The site on the Bacillus competence protein ComG poses a mixed chemical problem. Its strands and loops set nonpolar side chains and exposed backbone beside histidines and basic residues, so an antibody Fv must cover greasy surface without stranding polar groups. All structures and binding effects here are model predictions, and experiments could show otherwise.

Target: MLISGSLAMFFHLFLARQQENEGFMQREWIISVEQIMNECKQSQTVQTAEHGSVLICRNLSGQEVRFEIYHSMIRKRVDGKGHVPILGHIKTMKAEVRNGMLWLKVKSENDKEYQTAVPVYTSLGGG

Starting Fv: VH: QVQLVQSGAEVKKPGASVKVSCKASGYNFAELNVVWVRQAPGQGLEWMGDLYNRVNLTFYSENFKGRVTMTRDTSTSTVYMELSSLRSEDTAVYYCARLDTEEAYLDHWGQGTLVTVSS VL: DIQMTQSPSSLSASVGDRVTITCQASQDIKKDLSWYQQKPGKAPKLLIYYADDLEDGVPSRFSGSGSGQDYTLTISSLQPEDFATYYCLQLYDRPYTFGQGTKLEIK

This is the structural model for those sequences.
Amino acid sequence: MLISGSLAMFFHLFLARQQENEGFMQREWIISVEQIMNECKQSQTVQTAEHGSVLICRNLSGQEVRFEIYHSMIRKRVDGKGHVPILGHIKTMKAEVRNGMLWLKVKSENDKEYQTAVPVYTSLGGG
Amino acid sequence: QVQLVQSGAEVKKPGASVKVSCKASGYNFAELNVVWVRQAPGQGLEWMGDLYNRVNLTFYSENFKGRVTMTRDTSTSTVYMELSSLRSEDTAVYYCARLDTEEAYLDHWGQGTLVTVSS
Amino acid sequence: DIQMTQSPSSLSASVGDRVTITCQASQDIKKDLSWYQQKPGKAPKLLIYYADDLEDGVPSRFSGSGSGQDYTLTISSLQPEDFATYYCLQLYDRPYTFGQGTKLEIK
């Protein structure tokens, strides 16, 4: 009885910790990824660098907005300035622009992945 | 009118811990980024670590070997720095400062907290 | 780690003099350098950020310059209230590091 009750308590605490971590990651991811995707969706151009680990958007004001990993966070820079934290506890970020779509995949330090896509403008269709 | 107000001076014995508070006002605490800096008497400035509220990240200088812990209390708009296992060479003035992450500078500083560790 | 070598460690100058203080980084820090003034018993005060941008409320006799590894703070006409210790700080990468400081004394 006591052993069974103690085991149930440990499972309950374990499940609560798992749910909290997943809930935090999901909320923080959605909010932060939406910020990135909205910035790039509204930009004049979108491109990638460093094999997709750097995402570069030129906004309507002509500024270069750069998203990249910096010390376990996705960092935003504008015209080469700043260390604006966008999303923390991130292991990797991978961006790809294909067929007018920006794909973004983010992997947390816990190896959880989230991928999403939005349509983006291209400078000129045929170049 | 961003203000950072720190707790008062402390006298400690070697081996004790000290917890310095830094209360922020005049802006959105959820967006606060704080750097902790210390200055031993007659010496220069030394980075101890930094805290980013919005992304819940904290970074510590390796010079303190895990003796530093930085925390926050959103209900009081206060950040804390705790230094454990105090030594006489930890005698210093401890500052909190707001980090502007868009252009990378420390634009508002607390008044400083003198911590004296006497052997 | 990025080392910041600040020089001179101290200097004496007269009111009206042009004063320069330098910081050299051990690597390119992309202008992520700021300058601070500290008077005795007070917290540091931001003067210059991003190497050459003047903080609001700082007198125009203060200016900054530099790029890459070499940065300079200039006071074009020294005033009595400029008696202080000056520090540079790099915020390019962790660990963040200060120069060792320059104590400016007025003759």

Numbering is sequential along each chain, not by an antibody scheme. Binder residues are labelled heavy or light. Each mutant is built on and compared with the reference, the best design so far.

## Mutant 1

Heavy V55Y with light D93F is predicted to bind far worse. In the reference, heavy Val55 rests on target Pro85 and Leu87, and light Asp93 hydrogen-bonds to target His71. The mutant has no reliable docking. Phenylalanine cannot make that bond, but either substitution could be responsible.

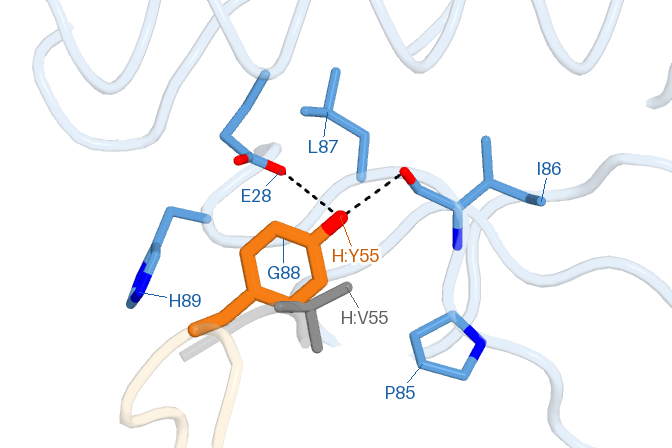
Heavy V55Y near target Pro85 and Leu87, with the old side chain gray, the new one orange and target residues blue. Throughout, dashed lines are the polar contacts of just the one model drawn; the description keeps to bonds found in a majority of the models.

## Mutant 2

Heavy R54G/V55I is predicted to be very harmful. Heavy Arg54 donates a hydrogen bond to the backbone of target Pro85. Glycine removes that side chain and may loosen CDR-H2, though no dependable complex emerges to test the idea.

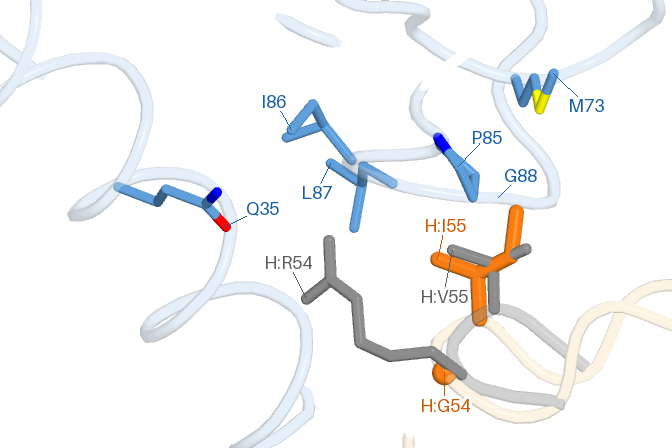
Heavy R54G/V55I near target Pro85, Ile86 and Leu87.

## Mutant 3

Predicted binding is also much worse for heavy R54K/V55L, whose placement is uncertain. Charge and hydrophobicity are preserved, so side-chain shape may matter in this part of CDR-H2.

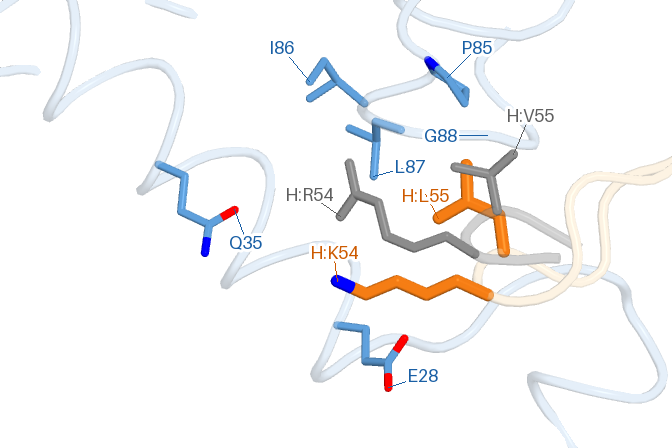
Heavy R54K/V55L near target Glu28, Pro85 and Leu87.

## Mutant 4

Heavy A30T/N53I is predicted to be harmless but no help, and is set aside. Neither position touches the target consistently, before or after.

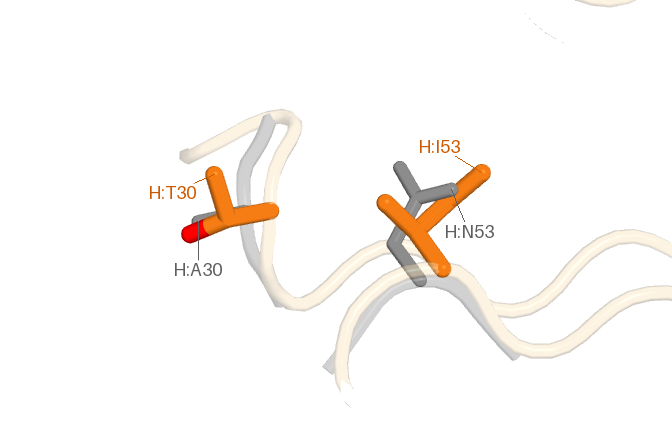
Heavy A30T/N53I, with no target residue close enough to draw.

## Mutant 5

Pairing heavy N56T with light Y50E is predicted to do severe harm. Heavy Asn56 has a backbone hydrogen bond with target His89, and light Tyr50 lies against target Lys81. Glutamate complements lysine's charge but offers no ring to lean on. Without a credible pose, the cause stays open.

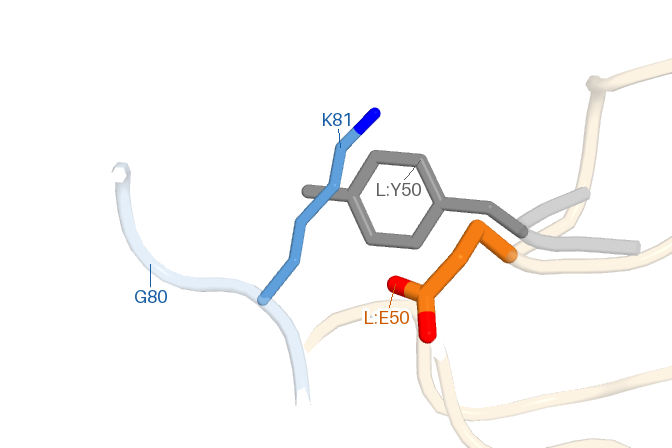
Light Y50E beside target Gly80 and Lys81.

## Mutant 6

Heavy T101V with light R94L is predicted to bind better and becomes the reference. Heavy Val101 keeps threonine's backbone bond to target His83 and its packing on His83, Val84 and Pro85, with a methyl replacing the hydroxyl. Light Leu94 settles against target His71, which arginine only grazed. Both plausibly improve nonpolar fit. Heavy Tyr52 gains a hydrogen bond to target His83, while light Leu91 loses one.

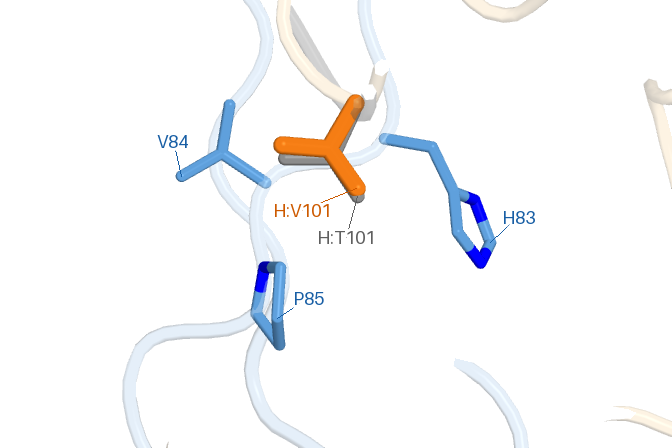
Heavy T101V against target His83, Val84 and Pro85.

## Mutant 7

Heavy V34I with light Y96L leaves predicted binding about level, so the reference stays. Heavy position 34 makes no lasting target contact. Light Leu96 gives up tyrosine's hydrogen bond to target His83, while light Leu94 gains packing on target Tyr70, perhaps compensating.

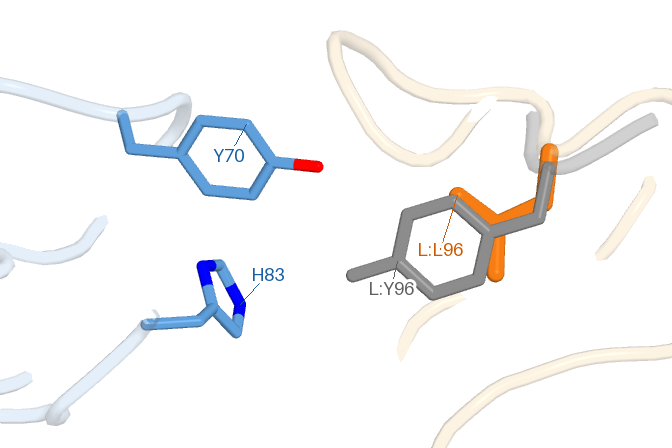
Light Y96L near target Tyr70 and His83.

## Mutant 8

The prediction for heavy V55Q with light L94Y is worse binding. Heavy Gln55 hydrogen-bonds to the backbone of target Pro85 but leaves Leu87, and the bonds from heavy Arg54 and Asn56 disappear. Light Tyr94 still covers target His71. A polar amide may suit the Leu87 surface poorly.

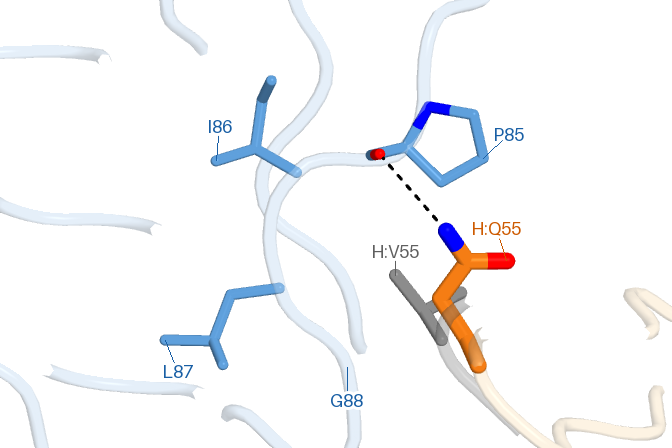
Heavy V55Q beside target Pro85 and Leu87.

## Mutant 9

Heavy V55D/E103H is predicted to bind much worse. It puts a carboxylate where valine met nonpolar surface and removes the acid that pairs with target Lys81. Either could explain why no convincing complex forms.

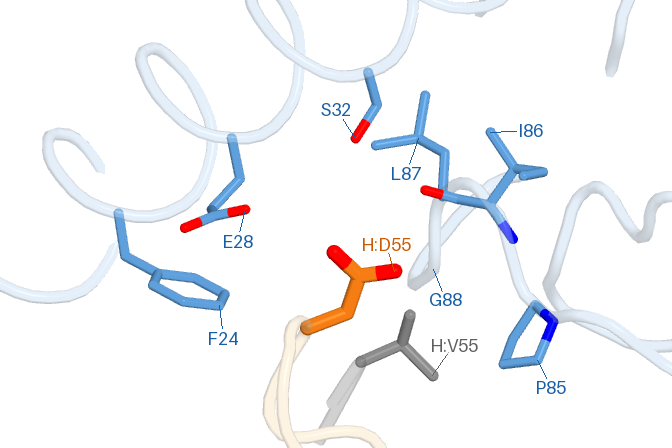
Heavy V55D near target Glu28, Pro85 and Leu87.

## Mutant 10

Light D32R/Y96N is predicted to be strongly harmful. Light Asp32 forms a salt bridge with target Arg77, so arginine here probably brings repulsion. The bond from light Tyr96 to target His83 is also at risk, and the docking is too uncertain to separate the effects.

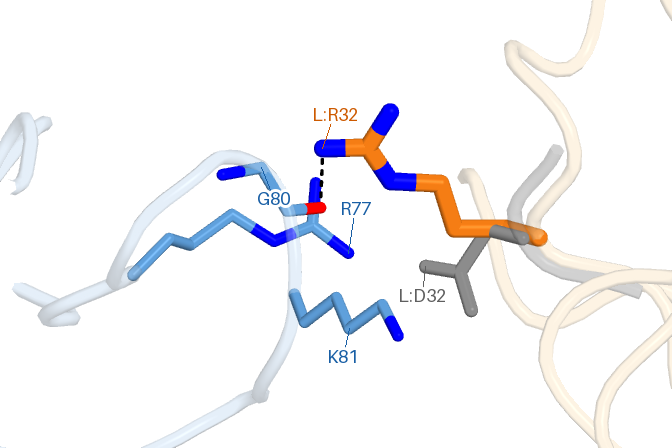
Light D32R near target Arg77 and Lys81.

## Mutant 11

Heavy E102G with light Y92L is predicted to bind worse. Heavy Gly102 retains the backbone bond to target Gly82, and light Leu92, like tyrosine, only brushes the target. Light Tyr96 loses its bond to target His83. Added flexibility in CDR-H3 may contribute.

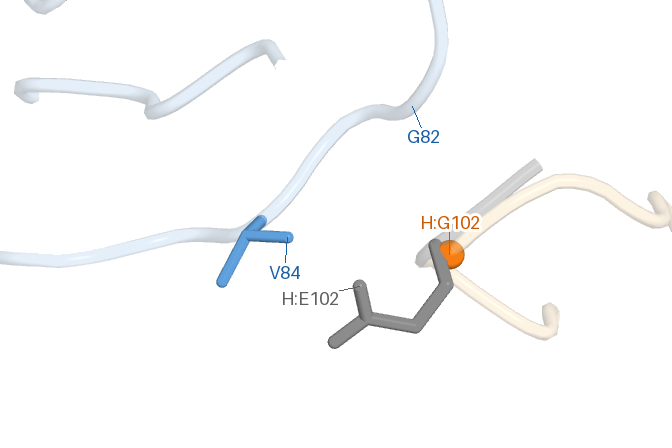
Heavy E102G beside target Gly82 and Val84.

## Mutant 12

Combining heavy V55F with light Y96L is predicted to be helpful, and both are carried forward. Heavy Phe55 spreads across target Pro85, Ile86, Leu87 and Gly88 and makes a backbone hydrogen bond with His89. Heavy Arg54 and Asn56 lose their bonds, as does light position 96, while light Tyr92 gains a backbone bond with target Arg75.

Light Y96L gave no predicted gain in mutant 7, so the ring is the likelier cause. The similar tyrosine in mutant 1 may have suffered from its hydroxyl or from the accompanying substitution.

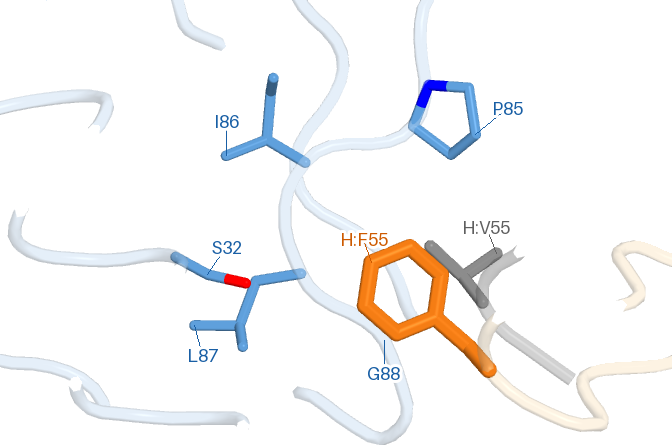
Heavy V55F along target Pro85, Ile86, Leu87 and Gly88.

## Mutant 13

Heavy V101H with light L96W is predicted to be harmful. Heavy His101 loses valine's backbone bond and close packing at target His83 to Pro85, suggesting that it is too bulky. Light Trp96 reaches target His83, and salt bridges form elsewhere, but light Asp53 and Asp93 lose their partners.

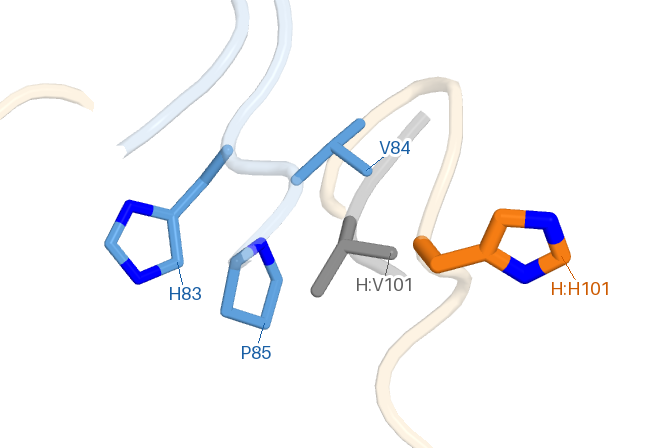
Heavy V101H near target His83, Val84 and Pro85.

## Mutant 14

Predicted binding is better with heavy L57Q/A104N, which becomes the reference. Heavy Gln57 keeps leucine's packing on target Met73 and adds hydrogen bonds to Ser72 and the His89 backbone. Heavy Asn104 lies against target His83, whereas alanine touched Gly82. Heavy Asn56 again bonds with target His89, and heavy Glu103 with target Lys81. Either substitution could supply the gain.

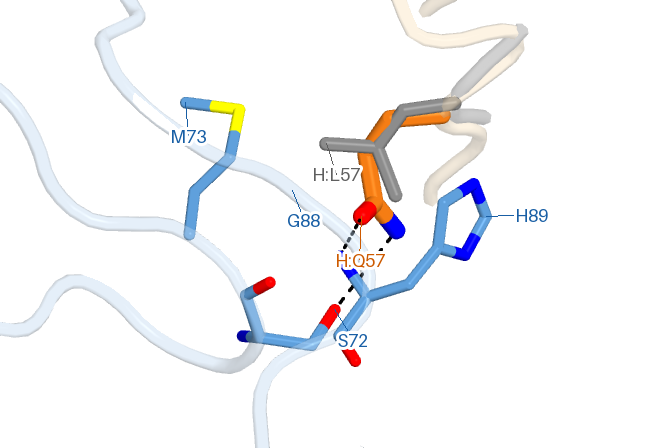
Heavy L57Q among target Ser72, Met73 and His89.

## Mutant 15

Heavy L32Q/Q57L is predicted to bind worse. Restoring leucine removes glutamine's hydrogen bonds, and heavy Asn56, Phe59 and Val101 also lose contacts. Heavy position 32 has no steady hold on the target, so any effect there is probably indirect.

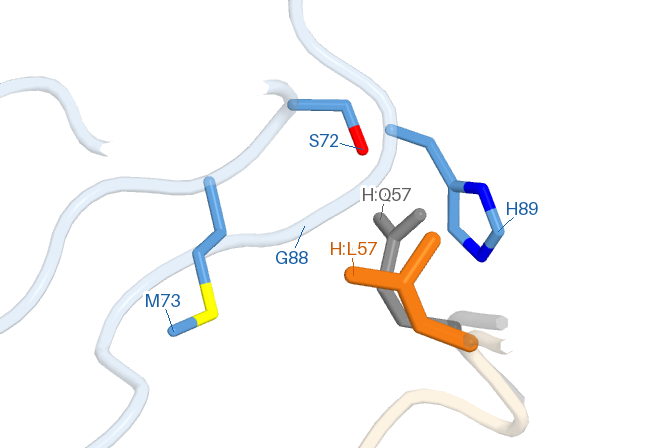
Heavy Q57L near target Ser72, Met73 and His89.

## Mutant 16

Heavy V34I/Q57L is predicted to be harmless, though it does not displace the reference. Heavy Leu57 packs on target Met73 and His89 without glutamine's bonds, and light Leu94 gains a backbone bond with target Tyr70. Heavy Ile34 stays out of the interface.

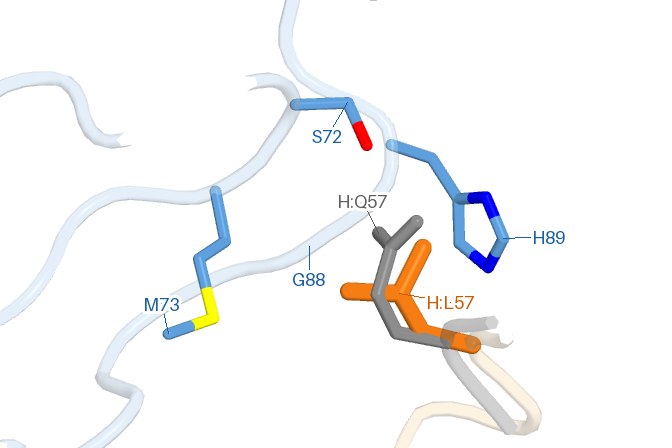
Heavy Q57L beside target Met73, Gly88 and His89.

## Mutant 17

For heavy N33P/Q57L, predicted binding is about unchanged, and the reference stands. Heavy Pro33 makes no steady contact, and heavy Leu57 packs as before. With leucine tolerated twice, glutamine's bonds look dispensable, which casts suspicion on heavy L32Q in mutant 15.

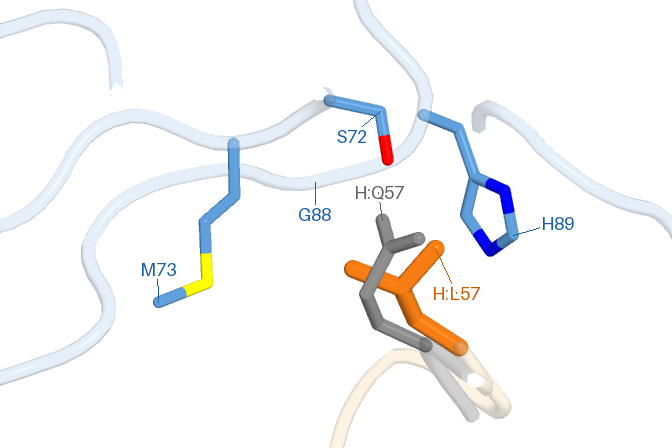
Heavy Q57L with target Ser72, Met73 and His89.

## The resulting design

The best design is mutant 14, carrying heavy V55F/L57Q/T101V/A104N and light R94L/Y96L. It is predicted to bind far better than the start, with a confidently modelled interface.

Final Fv: VH: QVQLVQSGAEVKKPGASVKVSCKASGYNFAELNVVWVRQAPGQGLEWMGDLYNRFNQTFYSENFKGRVTMTRDTSTSTVYMELSSLRSEDTAVYYCARLDVEENYLDHWGQGTLVTVSS VL: DIQMTQSPSSLSASVGDRVTITCQASQDIKKDLSWYQQKPGKAPKLLIYYADDLEDGVPSRFSGSGSGQDYTLTISSLQPEDFATYYCLQLYDLPLTFGQGTKLEIK

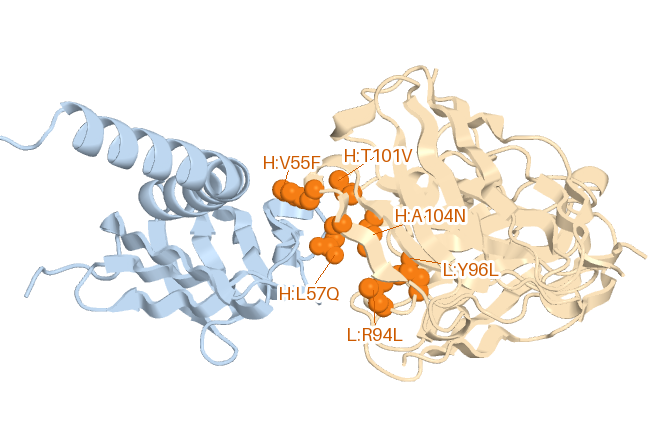
The final complex, with the target pale blue, the binder pale orange and side chains that differ from the start as orange spheres.

## What this target wants

The predictions favor nonpolar cover along target His83 to Gly88: a compact residue such as valine at heavy 101, phenylalanine at heavy 55, and heavy Tyr52 both packing and hydrogen-bonding. Around target Tyr70 to Met73, they favor light Leu94, heavy Phe59, and glutamine or leucine at heavy 57. Heavy Asn104 adds contact with target His83.

Acids complete the modelled interface: light Asp32 faces target Arg77, light Asp53 and heavy Glu103 face target Lys81, and light Asp93 bonds to target His71.

The predictions argue against polar or charged groups at heavy 55, bulk at heavy 101, glycine in place of heavy Arg54 or Glu102, and positive charge at light 32. Even hydrophobic replacements at heavy 55 often fared badly. Because every mutant pairs two substitutions, these preferences remain inferences.